# Fitting a minibinder to a lasso peptide biosynthesis protein

How can one small protein match a surface that mixes oily rings with charged side chains? Nonpolar groups favor burial, while charges need water or a well-placed partner. This is the problem posed by our target, a lasso peptide biosynthesis protein from Alphaproteobacteria, or possibly one domain of it.

Target sequence: MSREAILAIATDVRAFLEPVWREWHLVRGGEMPSIASENTCGRSSLFLQRALIDAGFAADWVSGVPSPDHPDDPVGFFDGEIWRSHAWVQCEDLIVDITADQFGDRPVTVVSLHDDRYQQGLRDPALPEFVVARTEAVAAIWPRWIAARNCVILWHG

Starting binder, 72 residues: SPEEIFERQLKEAEEEFERVFEQEGVSKKKKLNVLEQILNSFFDAMLFPPEQAERLNEAKDKYAELIKEKHK

In silico complex, binder last:
């Protein structure tokens, strides 16, 4: 069933990204966050989208960012108290999220597209140069993912 | 130039931090979340060298402390 395959890929992607998150935080500077997924949802979800597409699924990168002028707008991820700026993947009729633990939720979430904790915004508000940088960051680590997958196949084949 | 882009965006971020600080009827948690949202757009880009990233974090931390004191 597609849900099971999607969950397996999301779980593998998250495990792969955990050391990558440390690298990204070191480049950012400042204090290392107590939750490694913190502030990585854009890049992590873009990587996950690519991994799902590579595995043969149709997958969309989506985001919701509450307006600074209207912080109560129901856009993004509802953490139980407020709406948080967030990015995730929509794959078939599912929401796939590997960074909601930054908000106190589970490390890997696969739920109905209609889960009311998620509300997509109309468009990504990021400046074009930031969108390019996100794309390049994902592209830079993609060969490591492929190499890791090939190594696992070789040793388990 | 990359330096001119950074200085413009830092100025814009600081103006937005000030608007967040001045908002009425908005809770401390919501104000702090908006500061983090603004900063996260810069982090997601990772275009800035560490010293520029530190300046962005210092600006955010200044307003975070002001918000915490206002809502004490």
């Amino acid at each position: 069933m597609s849900r099971e395959a999607i969950l397996a890929i999301a779980t593998d992607v998250r495990a792969f990204l955990e050391p990558v998150w440390r690298e990204w935080h070191l480049v950012r500077g400042g204090e290392m966050p107590s939750i490694a997924s913190e502030n990585t949802c854009g890049r992590s979800s873009l990587f996950l989208q690519r991994a799902l597409i590579d595995a043969g699924f149709a997958a969309d990168w989506v985001s919701g960012v509450p307006s600074p002028d209207h912080p109560d707008d129901p856009v993004g991820f509802f953490d139980g108290e407020i709406w948080r700026s967030h990015a995730w993947v929509q794959c078939e009729d599912l929401i796939v999220d590997i960074t909601a633990d930054q908000f106190g939720d589970r490390p890997v979430t696969v739920v109905s597209l209609h889960d009311d904790r998620y509300q997509q915004g109309l468009r990504d508000p990021a400046l074009p140069e930031f969108v390019v940088a996100r794309t390049e960051a994902v592209a830079a680590i993609w060969p490591r993912w492929i190499a890791a997958r090939n190594c696992v196949i070789l040793w388990h084949g | 130039s990359p330096e001119e882009i950074f200085e413009r965006q830092l100025k814009e971020a600081e103006e937005e931090f000030e608007r967040v600080f001045e908002q009425e009827g908005v809770s401390k948690k919501k104000k702090l979340n908006v500061l983090e949202q603004i900063l996260n757009s810069f982090f997601d880009a990772m275009l800035f060298p560490p010293e520029q990233a530190e300046r962005l974090n210092e600006a955010k931390d200044k307003y975070a402390e002001l918000i915490k004191e206002k809502h004490k």

All structures and binding effects here are computed, not measured. Each candidate is compared with the parent sequence, the best design so far. Residues belong to the binder unless marked as the target's.

## 1. F43→L

Q: F43, in helix 2, rests against target R28. What does F43→L do?

A: It is expected to hurt, and no reliable pose emerges. A flat ring may cover arginine better than leucine can.

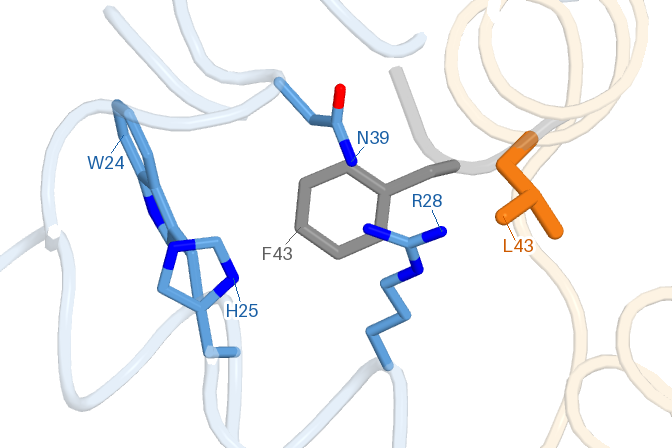
F43→L on the parent's pose near target W24, R28 and N39, with the old side chain gray, the new orange and the target's residues blue. Here and below, any dashes link polar atoms that lie close in one sampled model; the text follows the consensus of the predictions, so the two can differ.

## 2. M46→H

Q: Loop residue M46 nestles against target W24, V27 and R43. How does M46→H fare?

A: This candidate is predicted to bind worse. Its placement is uncertain, but polar, rigid histidine plausibly suits this largely oily patch less than flexible methionine.

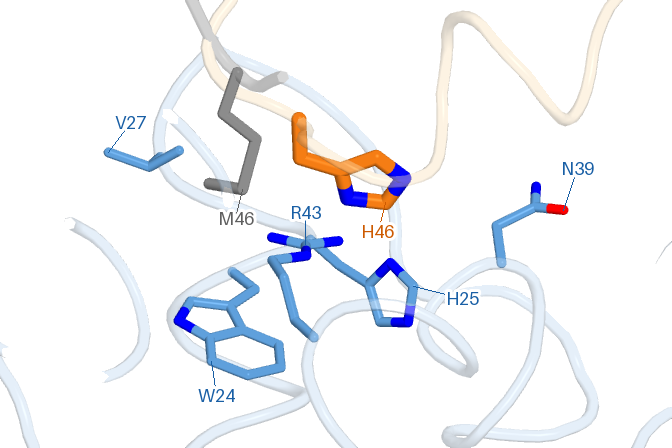
M46→H near target W24, V27 and R43.

## 3. K29→R, N40→Y, P50→I

Q: In helix 2, K29 pairs with target D79 and E81, and N40 hydrogen-bonds to target N39. P50, in helix 3, grazes target V27. What follows from K29→R, N40→Y and P50→I?

A: The trio is predicted to destabilize the complex, leaving no dependable pose. Arginine keeps the charge, but the two shape changes elsewhere prevent judging it alone.

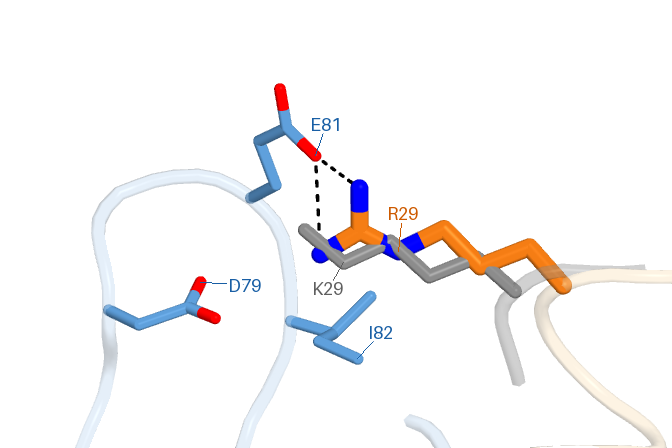
K29→R near target D79, E81 and I82.

## 4. K29→S, K30→N, N40→G

Q: Beside K29, K30 forms a salt bridge with target D72. What about K29→S and K30→N, with N40→G at the contact with target N39?

A: These are expected to hurt. The binder has no clear placement, perhaps because two positive charges vanish opposite an acidic region, or because glycine loosens the helix.

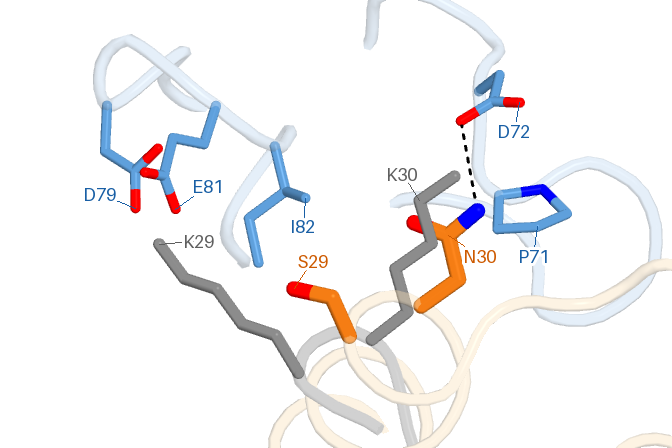
K29→S and K30→N near target D72, D79 and E81.

## 5. S41→D, F43→N

Q: S41, in helix 2, skims target F130, while F43 leans on target R28. How do S41→D and F43→N compare?

A: Worse binding is predicted, without a trustworthy pose. Losing the ring may matter again, though placing a charge near target F130 could also cost.

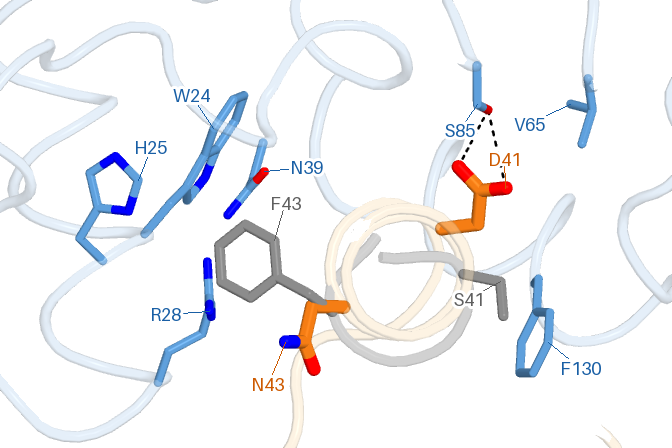
S41→D and F43→N near target R28, V65 and F130.

## 6. E16→R, A45→W, N57→K

Q: E16 (helix 1) brushes target P68, A45 (helix 2) sits against target F130, and N57 (helix 3) grazes target R28. What do E16→R, A45→W and N57→K bring?

A: The combination is predicted to be damaging, and its pose is unresolved. Tryptophan may crowd alanine's spot, or lysine may repel target R28.

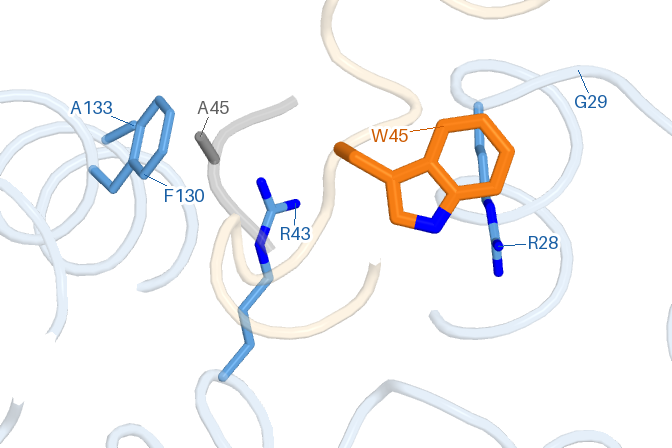
A45→W on the parent's pose near target R43, F130 and A133.

## 7. D44→F

Q: D44, in helix 2, forms salt bridges with target R43 and R134. What happens with D44→F?

A: The substitution is predicted to destabilize the complex. No firm pose results, probably because two arginines lose their negative partner. Every candidate so far leaves the starting design as the parent sequence.

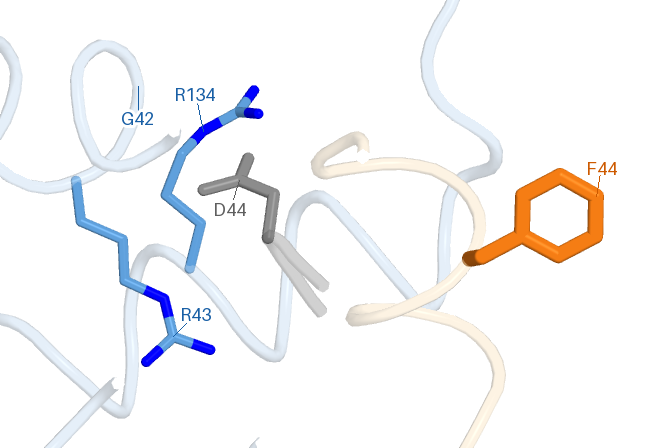
D44→F on the parent's pose near target R43 and R134.

## 8. K31→Q, D44→E, P49→T

Q: D44 bridges those target arginines, while K31 (helix 2) and P49 (loop) lack steady target contacts. What comes of K31→Q, D44→E and P49→T?

A: This candidate is predicted to bind far better and becomes the parent sequence.

E44 keeps both salt bridges, lies against both arginines and makes a backbone-to-backbone hydrogen bond with target R134. N57 gains a hydrogen bond to target R28's backbone, while A45 leaves target F130. Glutamate's extra reach is a plausible cause, but Q31 and T49, though still without steady contacts, could contribute by altering the binder's shape.

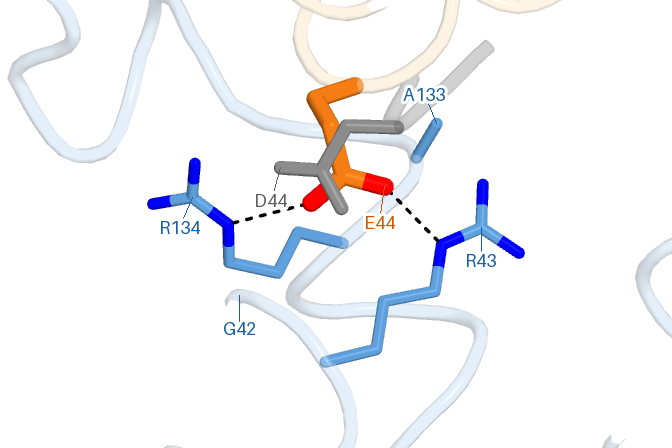
D44→E near target G42, R43 and R134.

## 9. P2→A

Q: P2, at the start of helix 1, has no lasting target contact. What does P2→A do?

A: It is predicted to be highly damaging, so P2 stays. A2 makes no steady contact either, and the contacts do not explain the result.

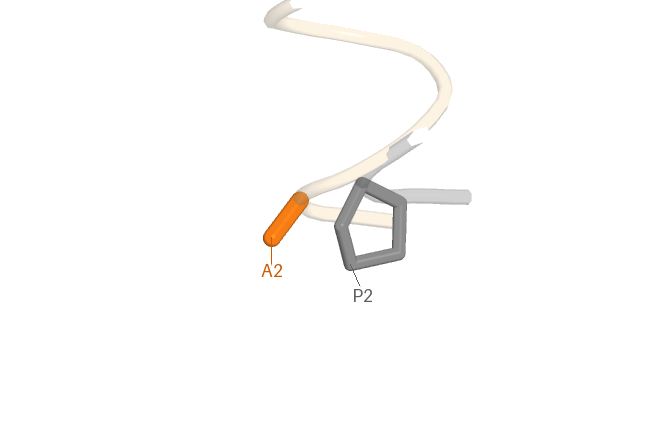
P2→A, with no target residue close enough to draw.

## 10. E16→M

Q: In this parent sequence, E16 holds no steady contact with the target. How does E16→M fare?

A: It is expected to help, and joins the parent sequence.

M16 settles against target P68 and P125, whose nonpolar rings likely suit methionine better than a charge. The pose shifts, bringing in more of helix 1: R8 forms a salt bridge and Q9 a hydrogen bond with target E129, and E12 meets target L127. K29 gives up its salt bridges to target D79 and E81.

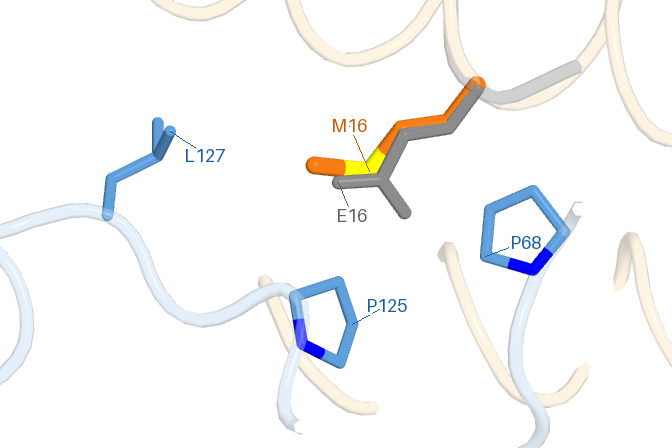
E16→M near target P68, P125 and L127, with the old binder laid onto the new pose.

## 11. N33→Q, A45→T

Q: N33, in helix 2, touches target I82 and hydrogen-bonds to target W83's backbone. A45 again meets target F130. What about N33→Q and A45→T?

A: Much worse binding is predicted, with no reliable pose, and neither is kept. Glutamine may overshoot the hydrogen bond, or branched threonine may fit poorly in the helix.

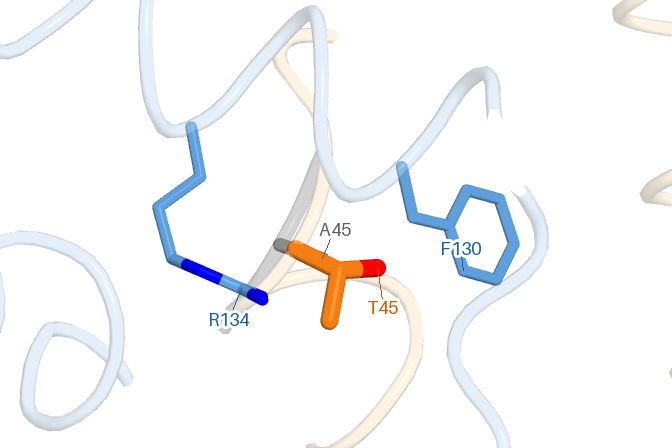
A45→T near target F130 and R134.

## 12. I38→N, L47→I

Q: I38, in helix 2, contacts target P68. Loop residue L47 now covers target W24, V27 and R43, with a backbone hydrogen bond to target R28. What follows from I38→N and L47→I?

A: The pair is predicted to destabilize the complex greatly and is dropped.

N38 only grazes target P68, and I47 only grazes target R28. The pose shifts, restoring K29's salt bridges but losing helix 1 contacts with target P68, P125 and L127. Those charge pairs apparently cannot repay the lost packing.

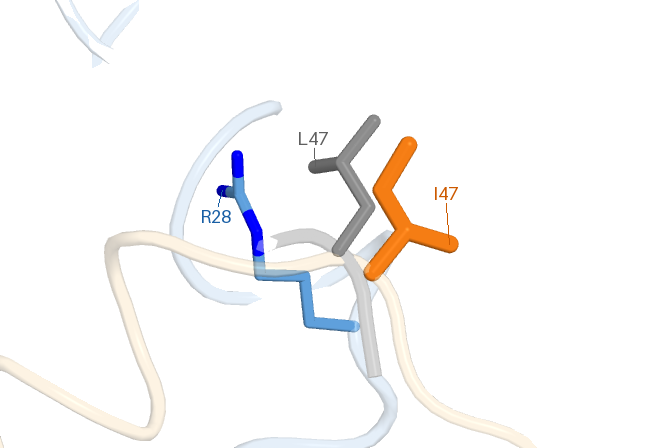
L47→I near target R28, with the old binder laid onto the new pose.

## 13. R19→H, Q23→L

Q: R19, in helix 1, lies on target P68 and pairs with target D69. Loop residue Q23 touches target D69 and P71. What do R19→H and Q23→L do?

A: They are expected to hurt badly, and the parent sequence stands.

H19 scarcely reaches target P68, and L23 retains only target P71. Q9's hydrogen bond to target E129 and L47's contact with target V27 also go. Losing both partners of target D69 may be responsible.

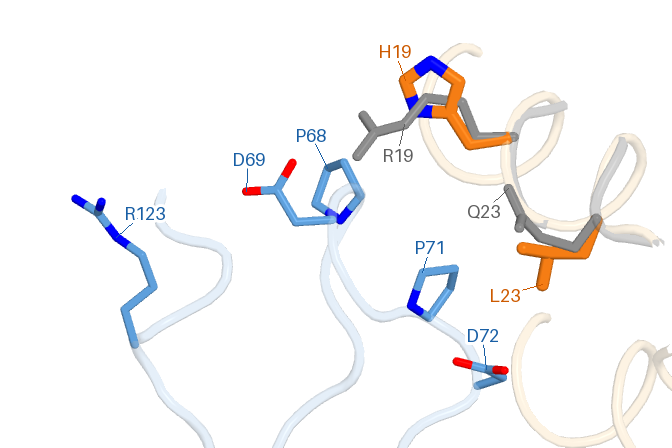
R19→H and Q23→L near target P68, D69 and P71.

## 14. M16→K, N33→V, P50→F

Q: M16 contacts target P68 and P125, N33 bonds to target W83's backbone, and P50 rests on target G29. How do M16→K, N33→V and P50→F fare?

A: The set is predicted to be very damaging and is discarded, with its pose undetermined. Lysine puts a charge by the prolines, valine has no hydrogen-bonding side chain, and phenylalanine adds bulk. Any could be responsible.

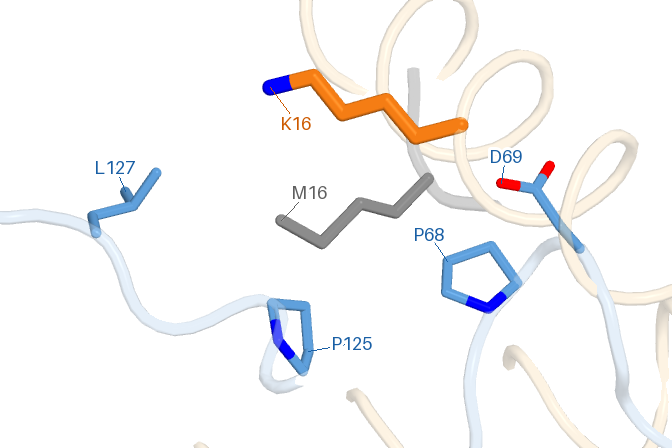
M16→K on the parent's pose near target P68, P125 and L127.

## 15. V20→T, V34→K, I38→L

Q: V20 (helix 1) and I38 flank target P68, while V34 (helix 2) touches target P66 and P71. What happens with V20→T, V34→K and I38→L?

A: This candidate is predicted to bind far worse and is set aside. No dependable pose remains, possibly because a hydroxyl and a charge disrupt the nonpolar cluster around these prolines.

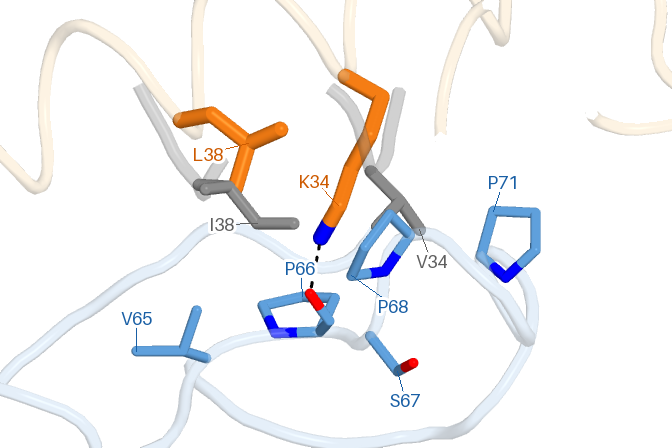
V34→K and I38→L near target P66, P68 and P71.

## 16. F48→Y, A53→V

Q: Neither F48 (loop) nor A53 (helix 3) touches the target steadily. What do F48→Y and A53→V bring?

A: Together they are predicted to be advantageous, and both are kept. Y48 lightly brushes target R28 and F130, while V53 has no steady contact. Such sparse contacts explain little.

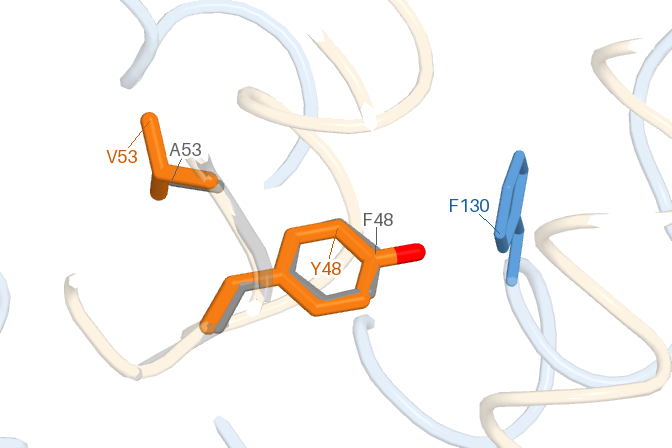
F48→Y and A53→V, with target F130.

## What this target wants

Candidate 16 is the best overall, carrying E16→M, K31→Q, D44→E, F48→Y, P49→T and A53→V. It is predicted to bind far better than the start, with a confidently modelled interface.

Final sequence: SPEEIFERQLKEAEEMFERVFEQEGVSKKKQLNVLEQILNSFFEAMLYTPEQVERLNEAKDKYAELIKEKHK

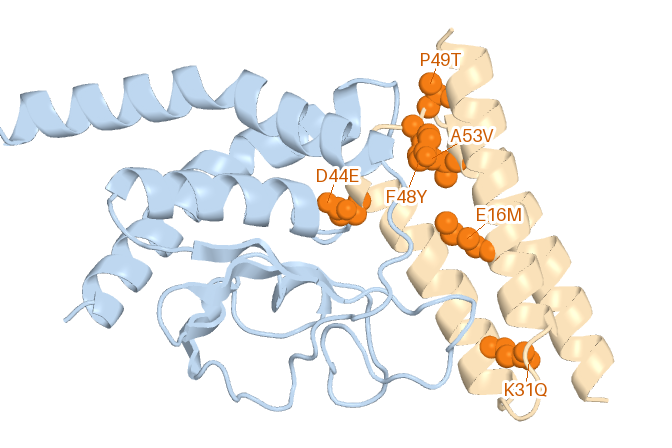
The final complex, with the target pale blue, the binder pale orange and side chains that differ from the start as orange spheres.

The predictions favor nonpolar side chains around the target's prolines: M16, V20, V34 and I38. Nearby, F42, A45 and M46 cover target F130, and L47 fills the patch at target W24 and V27.

They also favor an acid at 44, where glutamate ends up pairing with target R134 and bonding to the backbone of target G42 and R43. R8, R19 and K30 complement target E129, D69 and D72, while the amides of N33 and Q37 hydrogen-bond to target W83 and S85.

Single substitutions argue against F43→L, M46→H and D44→F in the starting design, and later against P2→A. More tentatively, since the evidence comes from combinations, the predictions discourage polar groups in the proline-facing cluster, larger residues at 45, and replacing R19, N33 or L47.